User: How does a binder grip a polar cleft lined with arginines and tyrosines, where water competes for every hydrogen bond? My target is a Bacteroidota guanylate kinase.

Target: MGKVLILSAPSGSGKSTIINHLLKKYPNLELSISATTRSPRGEEVDGKDYYFLKEERFRSSISENAFVEWEEVYKGSLYGTLKSEVQRIWDKGNIVIFDIDVVGGVNIKNIYGDYALSVFISAPSVEVLKKRLISRATDSKEAIAKRIEKATFEMTFSDKYDKVLINDNLDEALINAEKIVDELIK

Starting minibinder: MDEELREAVADFLIELADFGEDNPEIAEVYQEIRRAVEEQERHHHHHHNHHHDRRFIRRLLRLLDRLHFIFRQQRIHNKRFLMQLEDLLRRLQ

Modelled complex:
Amino acid sequence: MGKVLILSAPSGSGKSTIINHLLKKYPNLELSISATTRSPRGEEVDGKDYYFLKEERFRSSISENAFVEWEEVYKGSLYGTLKSEVQRIWDKGNIVIFDIDVVGGVNIKNIYGDYALSVFISAPSVEVLKKRLISRATDSKEAIAKRIEKATFEMTFSDKYDKVLINDNLDEALINAEKIVDELIK
Amino acid sequence: MDEELREAVADFLIELADFGEDNPEIAEVYQEIRRAVEEQERHHHHHHNHHHDRRFIRRLLRLLDRLHFIFRQQRIHNKRFLMQLEDLLRRLQ
């Protein structure tokens, strides 16, 4: 069984930039190819962008316990990570990255135990996170309040993770992310 | 624009802003989407006109298609964010 790196963050904490940086710098880190029931768009290629499955095939794979994780985002629209995809990455000698929400990150850590390193990417404080959410809002004050409540709750998950990465200054956050990965691959 | 869709677009924009902090091409699309939403909200208050809704949806689809192209061309990886983009595009069609 190979290694897994779990990266989770509350909404608005800047996880995407950190993940893209790590993927560019460390060729042995590999993001899994998701399975999905949606049809390819434009120039998308099966086995490269997604594994495009028929819904019946996806649901039978659920019954066969073939997924590490899966989610139905709305009726008939399913996404998941196949166990065979994790094995494909491990067979190459690479580390699997899971980019997943804070609850999913706890679940993946429970599945892989000591083979996983979980990292919570955090805004410096709830106050900074609130300011970011307010400045980016395009809808009602009621919707903003709901987002702040959700993000505040998500911030409480930090103590369930192996590492907390503070993203206040991006350059510093990237350096600290590299230190975490350097320790993982040694 | 219905409330569920408005919330989804707003959630999408919050995450898109992170990509735009160090990517001028994405920042430009982010601002265009914000302008489109603001313009739609002004027209929506004046009357219940399905032509404005369809025009907004077409504009948003073009902007999201441009964003999809940028992500693929620049090989930007974010599994959760790509799912949100794909879901939003599906809702608009």
């Amino acid at each position: 069984m190979g290694k897994v790196l779990i990266l989770s963050a509350p909404s608005g904490s800047g996880k995407s930039t950190i993940i893209n940086h790590l993927l560019k710098k460390y060729p042995n880190l590999e993001l899994s190819i998701s399975a999905t029931t949606r049809s390819p768009r434009g120039e998308e290629v099966d086995g490269k962008d997604y594994y495009f499955l028929k819904e019946e095939r996806f649901r039978s794979s659920i019954s066969e316990n073939a997924f590490v994780e899966w989610e139905e985002v709305y009726k008939g629209s399913l996404y998941g990570t196949l166990k065979s995809e994790v094995q494909r990455i491990w067979d190459k000698g690479n580390i699997v990255i899971f980019d997943i929400d804070v609850v999913g990150g706890v679940n993946i850590k429970n599945i892989y135990g000591d083979y996983a390193l979980s990292v919570f990417i955090s805004a410096p404080s709830v106050e900074v996170l609130k300011k970011r959410l307010i400045s980016r809002a395009t809808d009602s004050k009621e919707a903003i309040a709901k987002r702040i409540e959700k993000a505040t709750f998500e911030m409480t998950f930090s103590d369930k993770y192996d590492k907390v990465l503070i993203n206040d200054n991006l350059d510093e956050a990237l350096i600290n992310a590299e230190k975490i990965v350097d320790e993982l691959i040694k | 624009m219905d409330e569920e869709l408005r919330e989804a677009v707003a959630d999408f924009l919050i995450e898109l802003a992170d990509f735009g902090e160090d990517n001028p091409e994405i920042a430009e699309v982010y601002q265009e989407i914000r302008r489109a939403v603001e313009e739609q909200e002004r027209h929506h208050h004046h009357h219940h006109n399905h032509h404005h809704d369809r025009r907004f949806i077409r504009r948003l689809l073009r902007l999201l298609d441009r964003l999809h192209f940028i992500f693929r061309q620049q090989r930007i990886h974010n599994k959760r964010f790509l799912m949100q983009l794909e879901d939003l595009l599906r809702r608009l069609q």

Model: It must repay the cost of displacing water by matching charge and shape. None of these binders has been made or assayed; structures and binding effects alike are computed. Each variant carries binder mutations and is compared with the incumbent, the best design so far.

User: Should I expect E15Y/E86Y to boost binding?

Model: No, expect a decline. Binder Glu15 hydrogen-bonds to target Ser11 and Gly12, while binder Glu86 pairs with target Arg38 and Arg41. The tyrosines keep none of these polar links, though Tyr86 rests against target Arg41. Losing either carboxylate could be responsible.

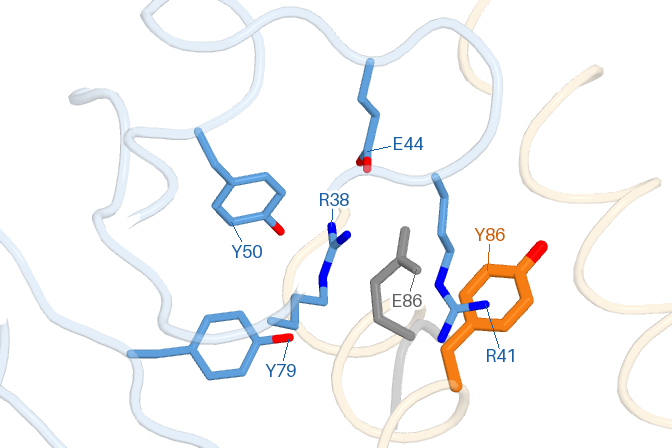
E86Y, old side chain gray and new orange, with target Arg38, Arg41 and Glu44 in blue. Throughout, dashed lines are the polar contacts of just the one model drawn; the text follows the consensus of the predictions, so the two can differ.

User: Before I order A17Y/R90F, does it hurt binding?

Model: No, it's predicted to be essentially neutral. Binder Tyr17 lies against target Arg136, as alanine does. Binder position 90 trades a hydrogen bond with target Tyr74 for packing against Arg38.

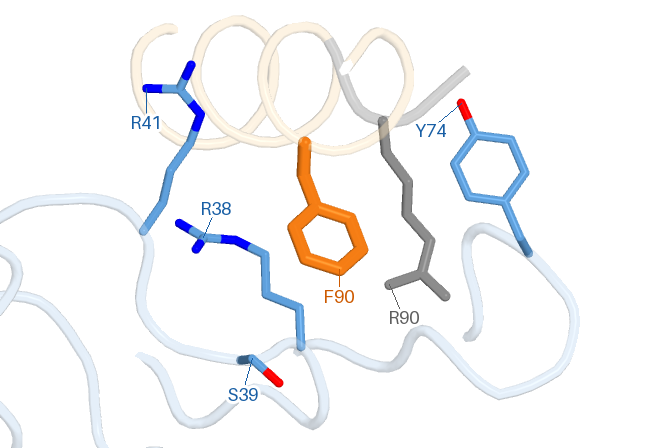
R90F with target Arg38, Arg41 and Tyr74.

User: True or false: D65P would boost affinity.

Model: False; predicted affinity stays level. Binder Asp65 forms a salt bridge with target Arg41, and proline makes no lasting contact, so that bridge seems dispensable.

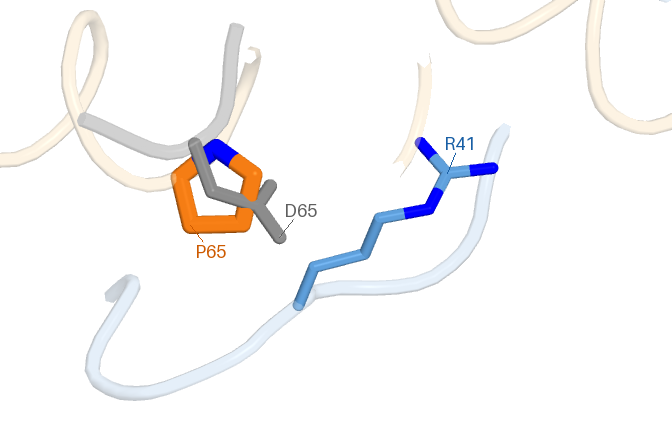
D65P with target Arg41.

User: What's the effect of D18Q/I76Q/K79H/R80K?

Model: Negative, as modelled, and the binder shifts position. Its Asp18 hydrogen-bonds to the target's Gly14 backbone and pairs with Arg136; neutral glutamine does neither. Binder His79 loses lysine's bonds to target Ser32 and Ser34, binder Lys80 keeps target Glu71 but drops Asp101, and position 76 loses a marginal contact. No single mutation can take the blame.

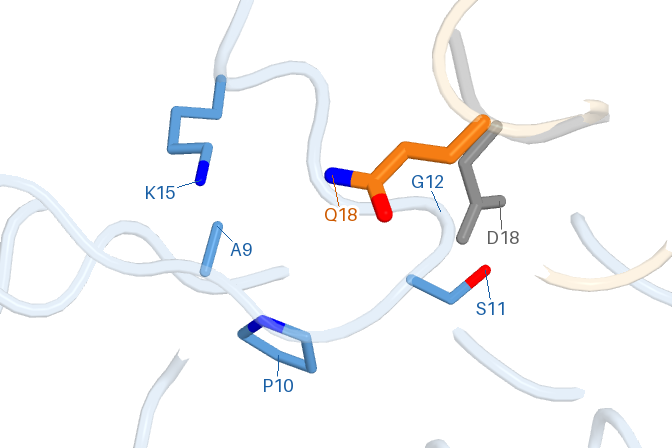
D18Q, with the old binder overlaid on the new pose, near target Ser11, Gly12 and Lys15.

User: Should I expect a boost from D11E?

Model: No, expect no change. The longer acid switches its salt bridge from target Arg147 to Lys150, apparently an even trade.

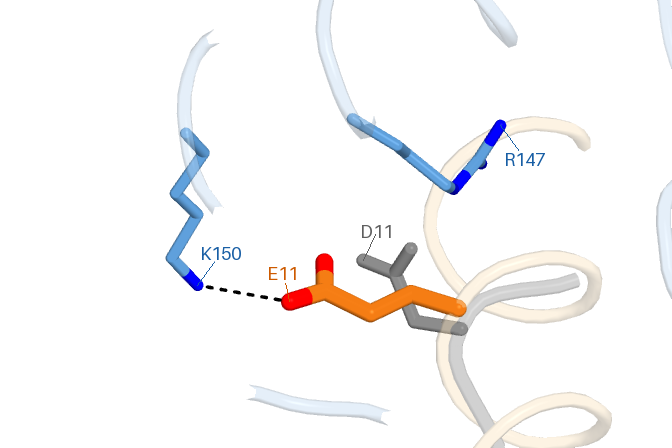
D11E with target Arg147 and Lys150.

User: Before I put I14V on the order sheet, does it hurt?

Model: No, the prediction is about even. The smaller valine loses target Arg147 but still nestles against Leu133 and Arg136, which seems sufficient.

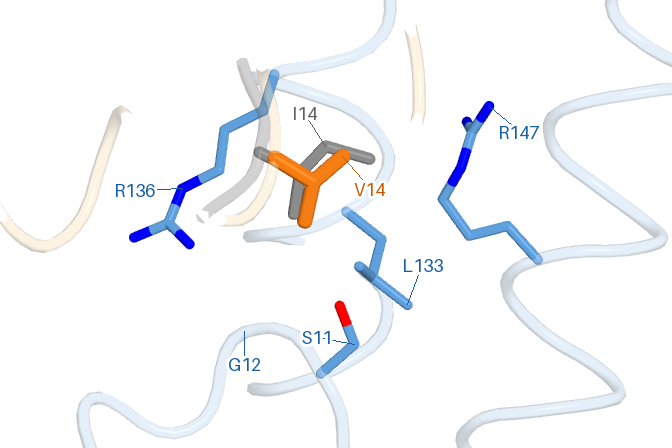
I14V with target Leu133, Arg136 and Arg147.

User: True or false: D11E/L13R/K79L/D87L would raise affinity.

Model: False; computed affinity holds steady. Binder Glu11 again finds target Lys150, and binder Arg13 exchanges packing on target Thr138 for a bridge to Asp139. Binder Leu79 replaces the serine hydrogen bonds with packing against target Asp49 and Tyr50, while position 87 moves from target Tyr74 to Arg38 and Val73. Gains and losses may cancel. The starting design remains the incumbent.

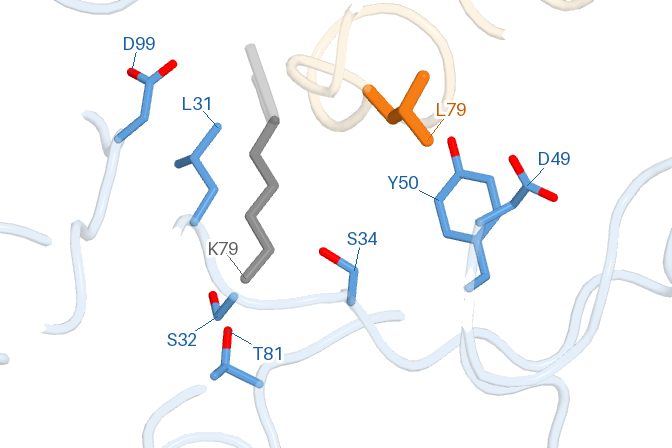
K79L with target Ser32, Ser34, Asp49 and Tyr50.

User: What does E38L/E41N do for binding?

Model: Positive, by prediction. Neither original glutamate holds a steady contact. Now binder Leu38 packs against target Thr138, binder Asn41 hydrogen-bonds to that threonine's backbone, and binder Val37 joins in. Matching both the nonpolar and polar parts of this loop plausibly helps, though the two effects aren't separated. Both mutations carry forward.

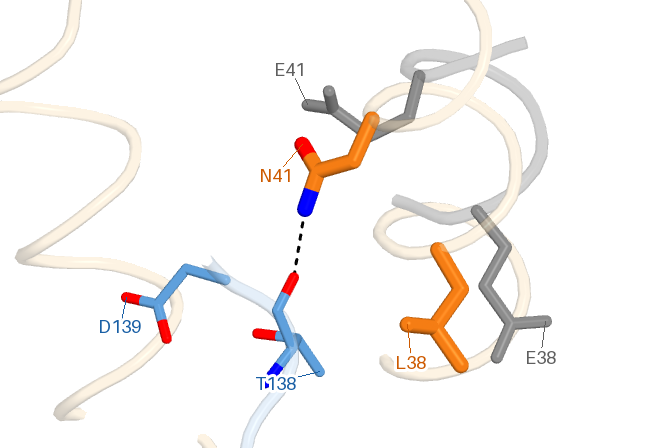
E38L/E41N with target Thr138 and Asp139.

User: Should I expect R90E to strengthen binding?

Model: No, expect much the same. Binder Arg90 leans on target Tyr74, whereas glutamate only grazes target Arg38 and Arg41, forming no salt bridge. The incumbent stands.

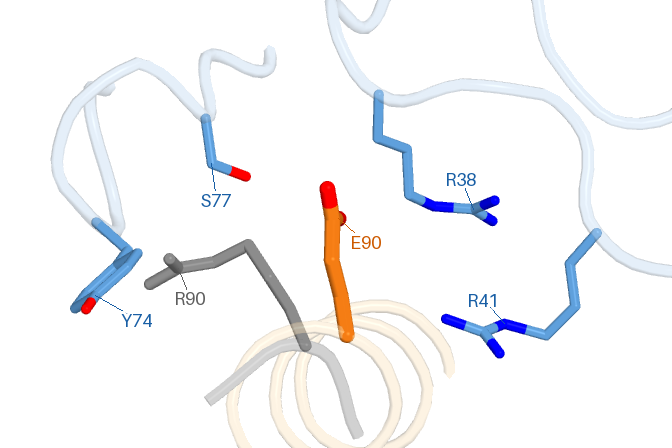
R90E with target Arg38, Arg41 and Tyr74.

User: Before I order H50P/H77P/K79Y/R90E, tell me: does binding suffer?

Model: No, it's actually predicted to improve. Binder Pro77 sits against target Leu31, replacing histidine's contacts with Asn20 and Leu23. Binder Tyr79 gives up lysine's hydrogen bonds to target Ser32 and Ser34 for glancing contacts. Binder Glu90 now forms a salt bridge with target Arg41, while position 50 has no steady contact either way. Since R90E alone is neutral, the gain probably needs the other changes, perhaps through proline stiffening the binder's loop. All four enter the incumbent.

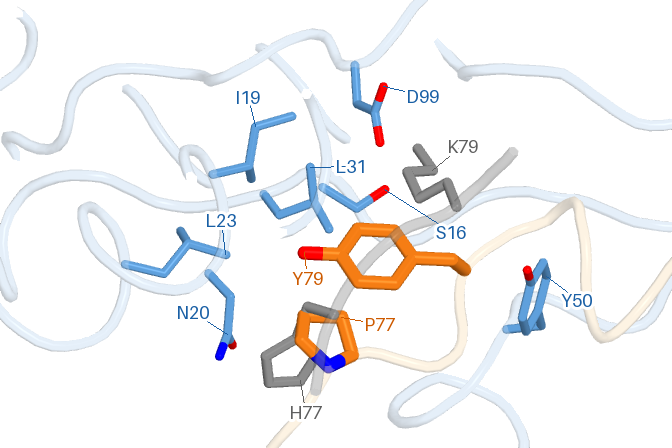
H77P/K79Y with target Asn20, Leu23, Leu31 and Tyr50.

User: True or false: A8F/D87Y would boost affinity.

Model: False; predicted affinity goes down, and the pose moves. Binder Asp87 lies against target Arg38 and hydrogen-bonds to target Ser77 and Tyr79; tyrosine swaps these for packing on target Tyr74. Binder Phe8 loses even alanine's faint touch on that ring. Added bulk at either position may fit poorly.

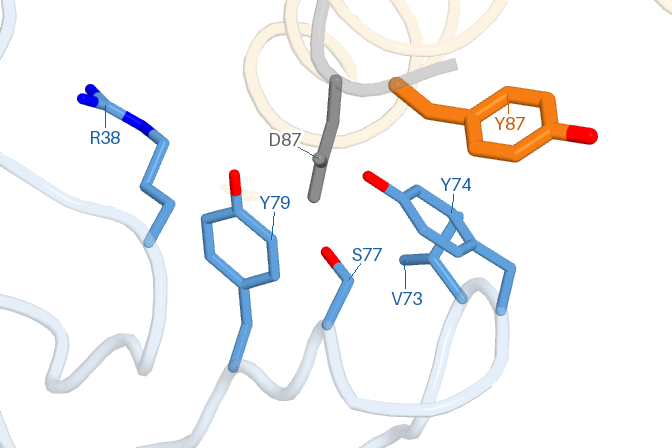
D87Y with target Arg38, Tyr74, Ser77 and Tyr79.

User: What's the effect of Y79E?

Model: Negative, the prediction says. Binder Tyr79 brushes a partly nonpolar patch including target Ile19, Leu23, Leu31 and Asp99. Glutamate gains a hydrogen bond to the target's Ser34 backbone, but the binder shifts and its first helix loses contacts with target Tyr74 and Asp139. With lysine, leucine and tyrosine tolerated in other designs, negative charge near target Asp99 may be the trouble.

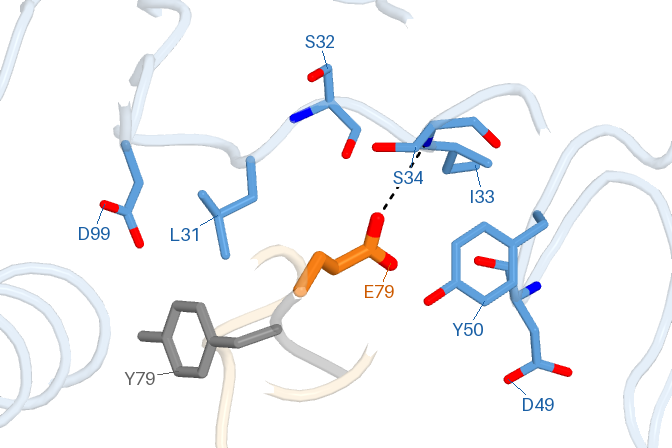
Y79E with target Leu31, Ser34 and Asp99.

User: Should I expect E4K/F19M/M83L/E86T to boost binding?

Model: No, expect no change. Binder Lys4 and Met19 preserve contacts with target Tyr74 and Ser16, respectively. Binder Leu83 keeps methionine's partners and adds target Thr36. Binder Thr86 removes a like charge near target Glu44 and hydrogen-bonds to Arg38. The contacts don't explain why this brings no gain.

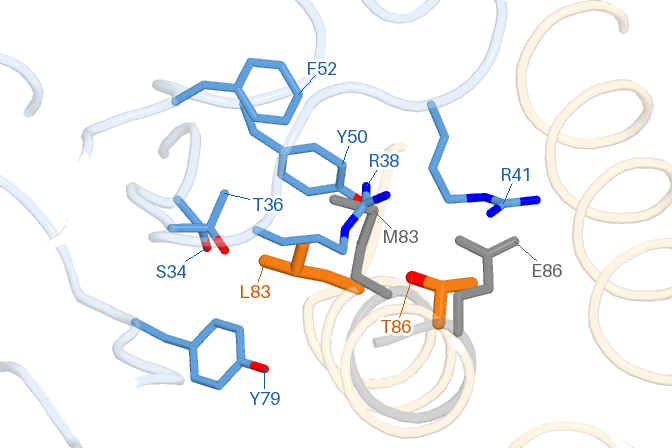
M83L/E86T with target Thr36, Arg38, Tyr50 and Tyr79.

User: Before L38I goes on the order sheet, does it hurt?

Model: No, it's modelled as essentially neutral. Isoleucine loses leucine's contact with target Thr138, suggesting that this contact isn't essential to the earlier gain. The incumbent keeps Leu38.

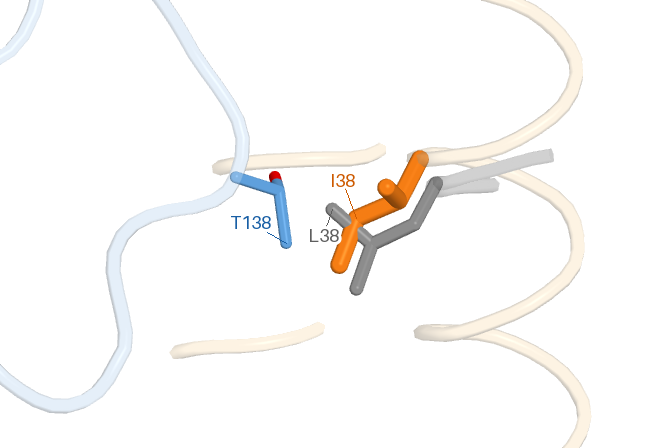
L38I with target Thr138.

User: True or false: M83F would raise affinity.

Model: True, predicted affinity goes up. Binder Met83 touches target Arg38, Tyr50 and Tyr79; phenylalanine touches target Arg38, Glu44 and Tyr50. A flat aromatic ring may suit the arginine and tyrosine better than methionine or leucine does, although leucine appears only alongside other mutations. Binder Asp87 also gains a bridge to target Arg41. M83F is kept.

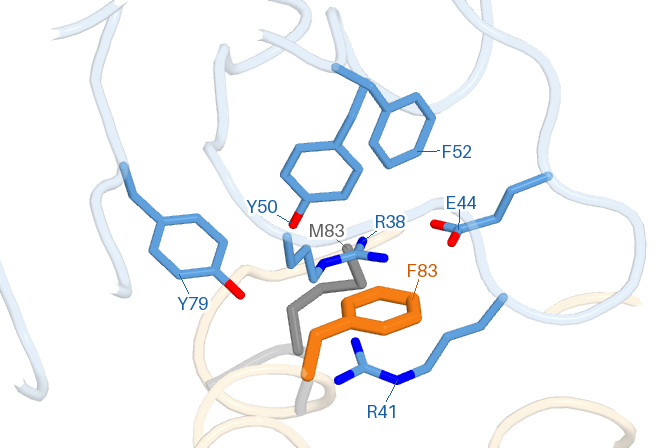
M83F with target Arg38, Glu44, Tyr50 and Tyr79.

User: Which design is best overall?

Model: The one carrying E38L/E41N/H50P/H77P/K79Y/M83F/R90E, which is predicted to be far better than the start.

Final sequence: MDEELREAVADFLIELADFGEDNPEIAEVYQEIRRAVLEQNRHHHHHHNPHHDRRFIRRLLRLLDRLHFIFRQQRIPNYRFLFQLEDLLERLQ

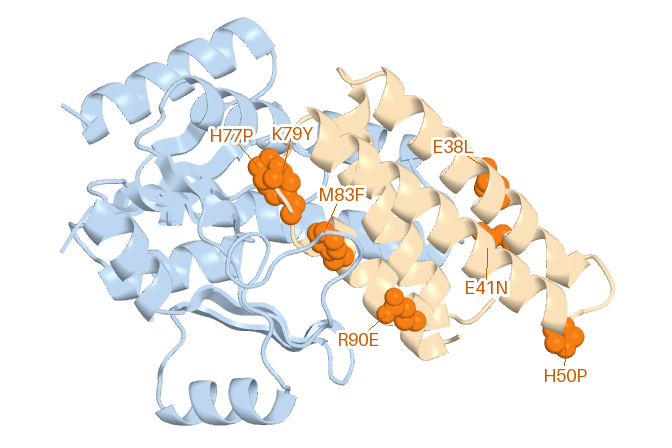
The final complex, target pale blue and binder pale orange, with side chains that differ from the start as orange spheres.

User: What does this target want from a binder?

Model: The predictions favor acids facing its arginines: binder Asp11 at target Arg147, binder Asp18 and Glu21 at target Arg136, and binder Glu86, Asp87 and Glu90 at target Arg41. Not every acid is essential, as D65P and the variant containing E86T suggest.

They also favor a branched nonpolar residue at binder position 14 against target Leu133, a hydrogen-bonding Asn41 with nonpolar neighbours at target Thr138, and an aromatic ring at binder position 83 against target Arg38 and Tyr50, the only gain traced to one mutation. In the binder's loop, Pro77 and Tyr79 are favored as part of a group.

They disfavor glutamate at binder position 79. Less certainly, because the mutations come in groups, they disfavor tyrosines in place of the binder's Glu15, Glu86 or Asp87, and removing the charge from its Asp18.